Q: What chemical problem does this site on tobacco non-specific lipid-transfer protein 1 pose for an antibody?

A: It is a mostly helical surface where small and hydrophobic side chains lie among polar groups and charges of both signs. A binder has to cover the greasy parts while giving buried polar groups partners. All structures and binding outcomes here are computed predictions, not measurements.

Q: The target sequence is: AITCGQVTSNLAPCLAYLRNTGPLGRCCGGVKALVNSARTTEDRQIACTCLKSAAGAISGINLGKAAGLPSTCGVNIPYKISPSTDCSKVQ

The starting antibody Fv is: VH: QVQLVQSGAEVKKPGASVKVSCKASGYTFTYYAIHWVRQAPGQGLEWMGWIEPGDGDTNYAQKVQGRVTMTADTSTSTAYMDLRSLRSDDTAVYYCAREGPLFMLDVWGQGTTVTVSS VL: DIVMTQTPLSLSVTPGQPASISCKSSQSLVDDYGYIYLYWYLQKPGQPPQLLIYEASKRFSGVPDRFSGSGSGTDFTLKISRVEAEDVGIYYCMQALDGRYTFGQGTKVEIK

With heavy (HC) and light (LC) chains each numbered sequentially, is HC Asp55 to Phe an improvement or a regression?

A: A large predicted regression from the starting design, our baseline until something beats it. This CDR-H2 aspartate only grazes target Ala1. With Phe the complex has no reliable pose, so the contacts cannot explain the drop.

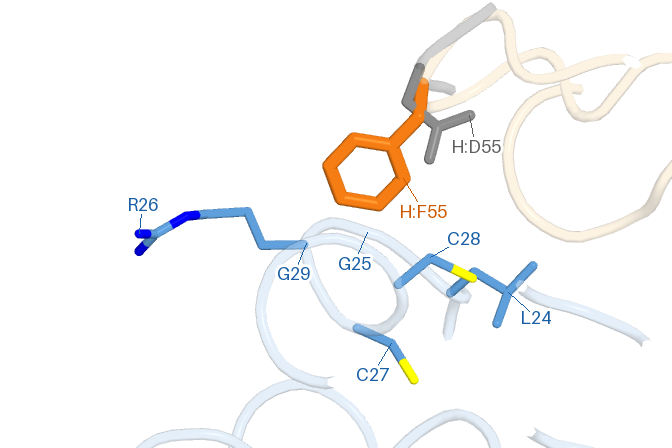
HC Asp55 to Phe near target Leu24 through Gly29, with the old binder laid onto the new pose, the old side chain gray, the new orange and the target blue. These views use one predicted model apiece and draw its polar contacts as dashes; the text goes by what most predictions agree on, which may be fewer bonds.

Q: How would you characterise HC Tyr32 to Leu?

A: Strongly unfavourable for predicted binding. In CDR-H1, Tyr32 rests against target Cys4 and hydrogen-bonds to target Ser53. Leucine cannot make that bond, which may matter, though its placement is uncertain.

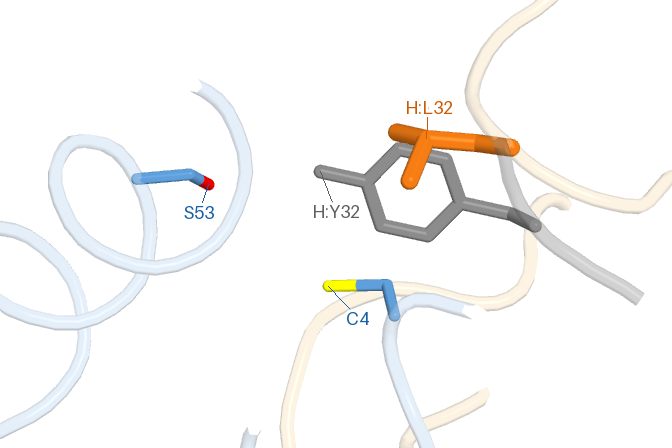
HC Tyr32 to Leu, with target Cys4 and Ser53.

Q: Would LC Tyr101 to Phe help or hurt?

A: Neither, really: predicted binding is similar, and the baseline keeps Tyr. Neither ring makes lasting target contact from this CDR-L3 position, so the hydroxyl seems to contribute little.

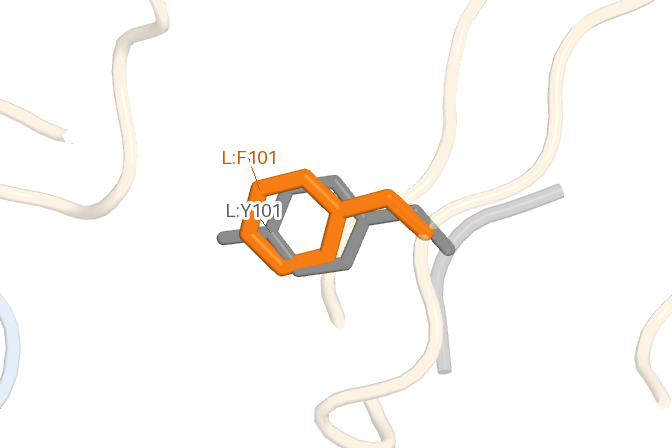
LC Tyr101 to Phe, with no target residue close enough to draw.

Q: How does HC Tyr31 to Phe compare with the baseline in affinity?

A: It is predicted to fall far short. This CDR-H1 tyrosine lies against target Ile46 and Thr49, and its backbone hydrogen-bonds to that of target Cys4. Phe removes only the hydroxyl, yet leaves no dependable pose. Those contacts do not explain such sensitivity.

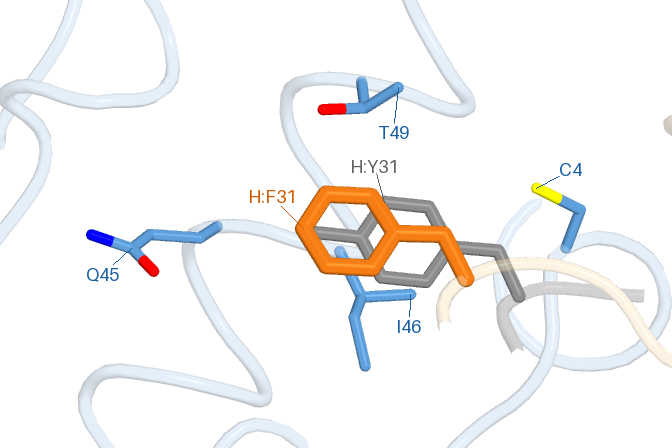
HC Tyr31 to Phe, with target Cys4, Gln45, Ile46 and Thr49.

Q: Is binding lost with HC Asp55 to Tyr?

A: Yes, predicted binding declines, and the pose is uncertain. Since both aromatic swaps fare poorly, a small acidic group may better suit the neighbourhood of Ala1, the target's amino terminus.

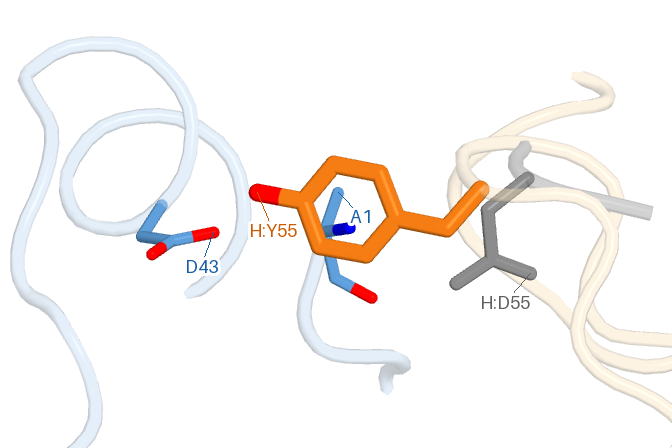
HC Asp55 to Tyr, with target Ala1 and Asp43.

Q: Is it true that HC Gly54 to Lys binds more poorly?

A: No, it is predicted to bind far more strongly, and becomes the baseline. Glycine has no stable contact from this CDR-H2 position. Lysine reaches target Ala1 and Ile46 and forms salt bridges with target Glu42 and Asp43, so complementary charge probably drives the gain. HC Asp55 also settles against target Ala1, while LC Lys58 stops packing against target Arg19.

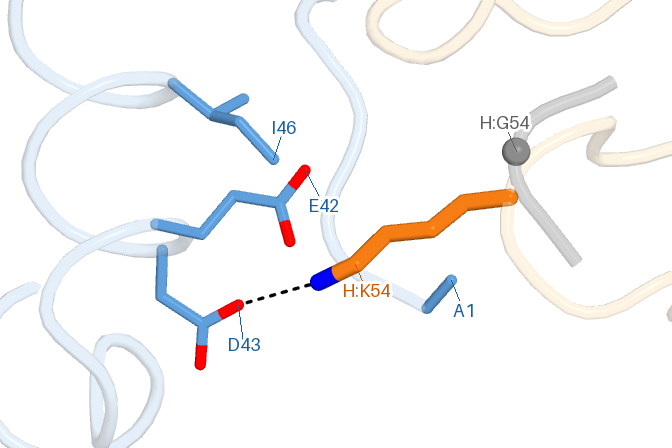
HC Gly54 to Lys, with target Ala1, Glu42, Asp43 and Ile46.

Q: Is HC Tyr32 to Trp an improvement or a regression on that baseline?

A: A large regression in predicted binding. Trp keeps target Cys4 and touches Ser53, but hydrogen bonds disappear from HC Glu52 to target Gln6 and from LC Tyr54 to target Ser59, and HC Lys54 leaves target Ala1. The larger ring may shift the interface at a cost that added LC contacts with target Arg19 and Arg26 cannot repay.

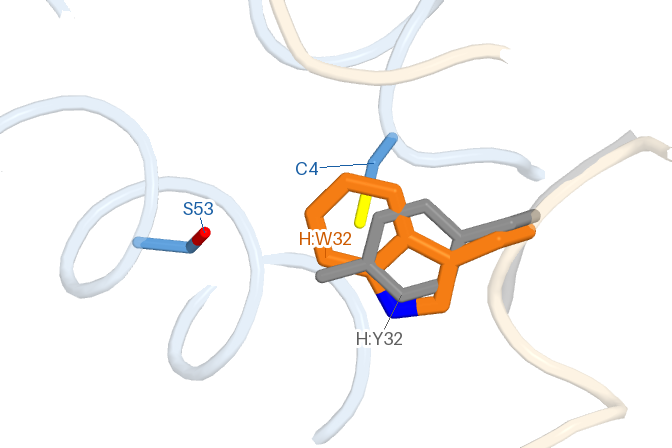
HC Tyr32 to Trp, with target Cys4 and Ser53.

Q: What is the effect of HC Lys54 to Tyr?

A: Predicted binding suffers greatly. Tyrosine lacks the charge that pairs with target Glu42 and Asp43, and no trustworthy pose emerges. This suggests that filling the space is not enough.

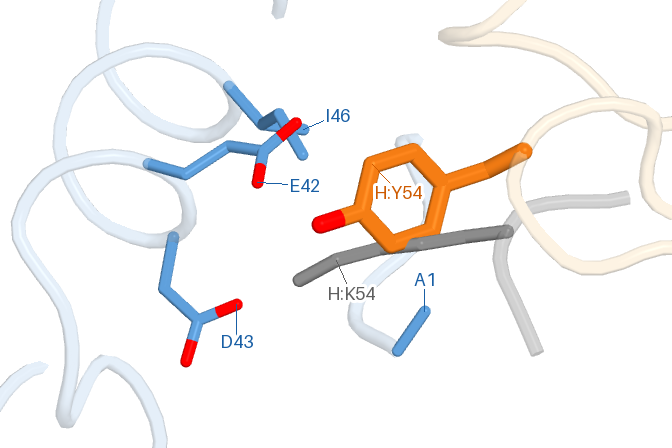
HC Lys54 to Tyr, with target Ala1, Glu42, Asp43 and Ile46.

Q: Would HC Gly100 to Thr help or hurt?

A: It is predicted to hurt badly. This CDR-H3 glycine just brushes target Gly5, and the Thr variant cannot be placed with confidence. A branched side chain might crowd or reshape the loop, whose next residues contact the target.

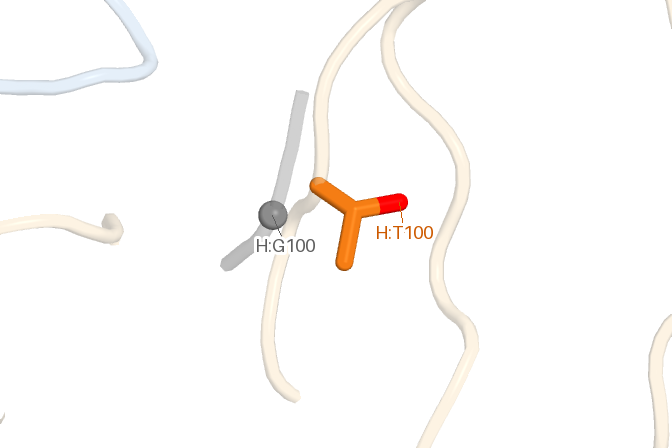
HC Gly100 to Thr, with no target residue close enough to draw.

Q: How does HC Tyr32 to Asn compare with the baseline?

A: It matches closely in predicted affinity, so Tyr stays. Asn still meets target Cys4, and the LC adds contacts with target Arg19, Arg26 and Ile58. A ring therefore seems dispensable. Tyr and Asn both have polar tips, whereas Leu may be too greasy and Trp too bulky, although the Leu trial uses the earlier baseline.

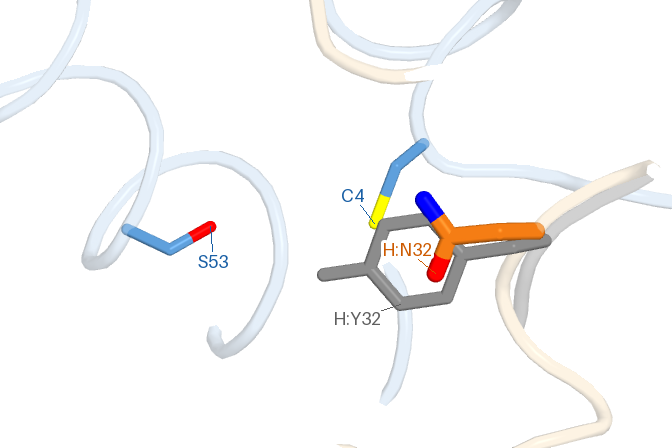
HC Tyr32 to Asn, with target Cys4 and Ser53.

Q: Is binding lost with LC Lys58 to Tyr?

A: No, predicted binding improves, and the swap joins the baseline. In CDR-L2, lysine puts a positive charge near target Arg19. Tyrosine instead lies against that arginine and hydrogen-bonds to it. Trading repulsion for attraction plausibly outweighs a lost hydrogen bond between LC Tyr54 and target Ser59.

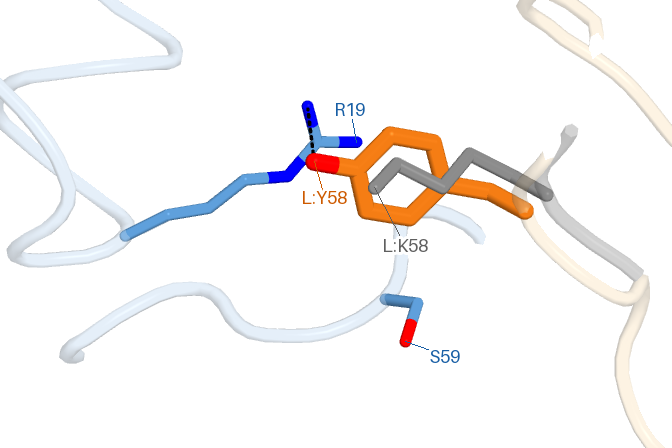
LC Lys58 to Tyr, with target Arg19 and Ser59.

Q: Does LC Tyr33 to Asn bind more poorly?

A: No, computed binding is comparable, and the baseline stands. The CDR-L1 tyrosine touches target Pro13 and Arg26, while Asn keeps only Pro13. The ring's contact with Arg26 appears to add little.

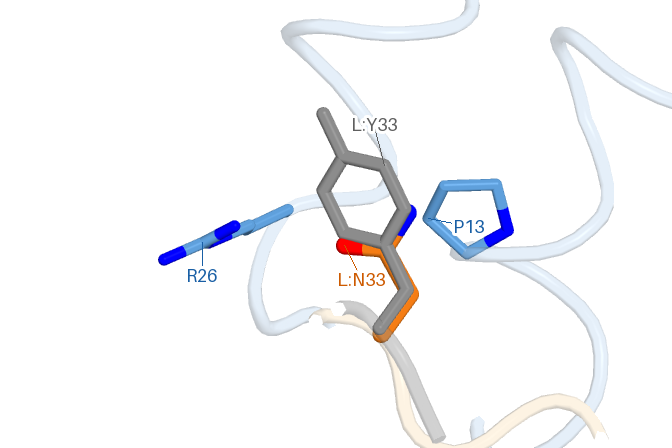
LC Tyr33 to Asn, with target Pro13 and Arg26.

Q: Is LC Tyr54 to Trp a step forward or back?

A: A step back in predicted binding. Either ring at this framework position meets target Ile58, but Trp loses the hydrogen bond to the target's Ser59 backbone. HC Leu102 also trades target Leu15 and Ile58 for Ala12, and HC Lys54 loses its bridge to target Asp43. Although LC Asp32 gains a backbone hydrogen bond to target Arg26, the overall fit seems poorer.

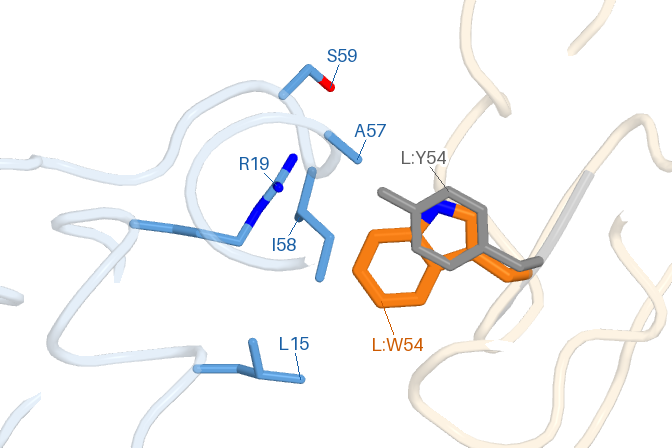
LC Tyr54 to Trp, with target Leu15, Arg19, Ala57, Ile58 and Ser59.

Q: How would you describe the effect of HC Asp57 to Lys?

A: Slightly favourable for predicted binding, and it is carried forward. Neither residue holds a target contact from this CDR-H2 position, so contacts do not explain it. Longer-range attraction to the target's acidic patch is one possibility.

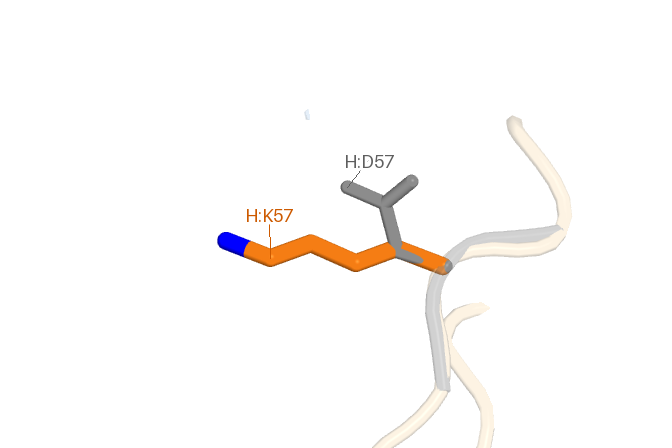
HC Asp57 to Lys, with no target residue close enough to draw.

Q: Would HC Leu102 to Phe help or hurt?

A: It is predicted to hurt slightly. This CDR-H3 leucine nestles against target Thr8, Leu15 and Ile58, and its backbone hydrogen-bonds to Thr8. Phe keeps all that and adds target Ser9 and Ala12, but HC Glu52 loses its bond to the target's Ala1 backbone. Extra packing may come at the price of fit elsewhere.

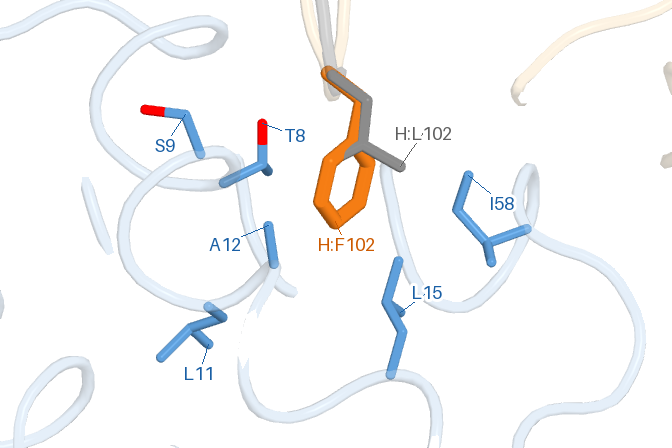
HC Leu102 to Phe, with target Thr8, Ser9, Leu11, Ala12, Leu15 and Ile58.

Q: How does HC Glu52 to Leu measure up to the baseline?

A: It falls short in predicted affinity. From CDR-H2, glutamate touches target Thr3 and hydrogen-bonds to target Gln6 and the Ala1 backbone. Leucine retains only the Thr3 contact, and HC Asp55 also loses its hold on target Ala1. This corner appears to need hydrogen-bond acceptors.

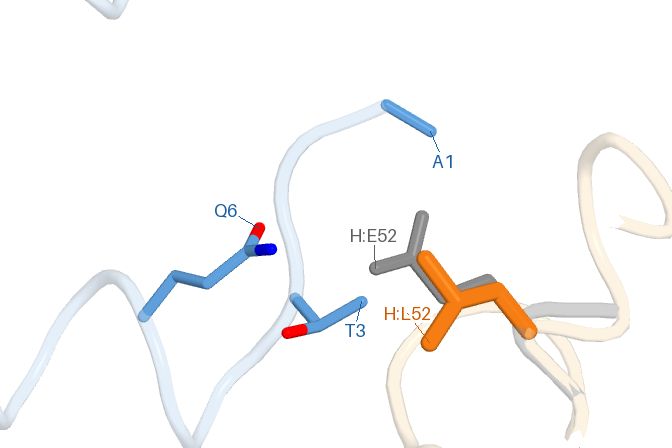
HC Glu52 to Leu, with target Ala1, Thr3 and Gln6.

Q: Which design is best overall?

A: The one combining HC Gly54 to Lys, LC Lys58 to Tyr and HC Asp57 to Lys. It is predicted to bind far better than the start, with a confidently modelled interface.

Its sequence is: VH: QVQLVQSGAEVKKPGASVKVSCKASGYTFTYYAIHWVRQAPGQGLEWMGWIEPKDGKTNYAQKVQGRVTMTADTSTSTAYMDLRSLRSDDTAVYYCAREGPLFMLDVWGQGTTVTVSS VL: DIVMTQTPLSLSVTPGQPASISCKSSQSLVDDYGYIYLYWYLQKPGQPPQLLIYEASYRFSGVPDRFSGSGSGTDFTLKISRVEAEDVGIYYCMQALDGRYTFGQGTKVEIK

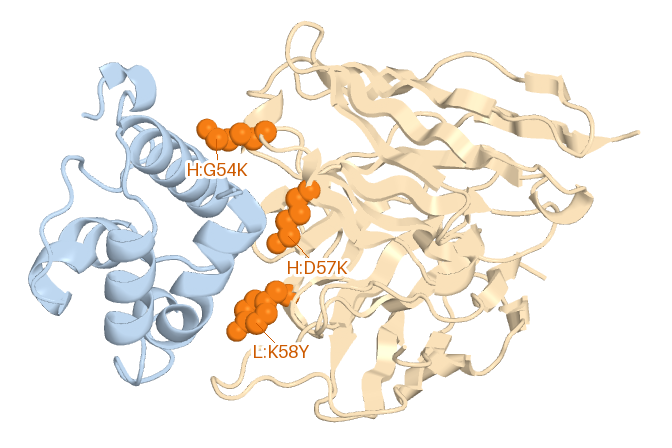
The whole final complex, with the target pale blue, the binder pale orange and side chains that differ from the start as orange spheres.

Q: What does this target want from a binder?

A: The predictions favour matching its local charges. Lysine at HC 54 faces the acidic patch and retains its salt bridge to target Glu42 in the final design, with a small benefit from lysine at HC 57. Target Arg19 suits acidic LC Glu55 and neutral LC Tyr58, while the target's amino-terminal corner suits the acceptors HC Glu52 and Asp55.

Between these, the modelled packing comes from HC Tyr31, Pro101, Leu102 and Phe103 and LC Tyr35 and Tyr54, though no trial tests Pro101, Phe103 or Tyr35. Either Tyr or Asn serves at HC 32 and LC 33.

The predictions favour keeping HC Gly100 and the hydroxyl of HC Tyr31. They argue against positive charge beside target Arg19, aromatic rings at HC 54 or 55, leucine at HC 32 or 52, and bulkier side chains at HC 32, HC 102 or LC 54.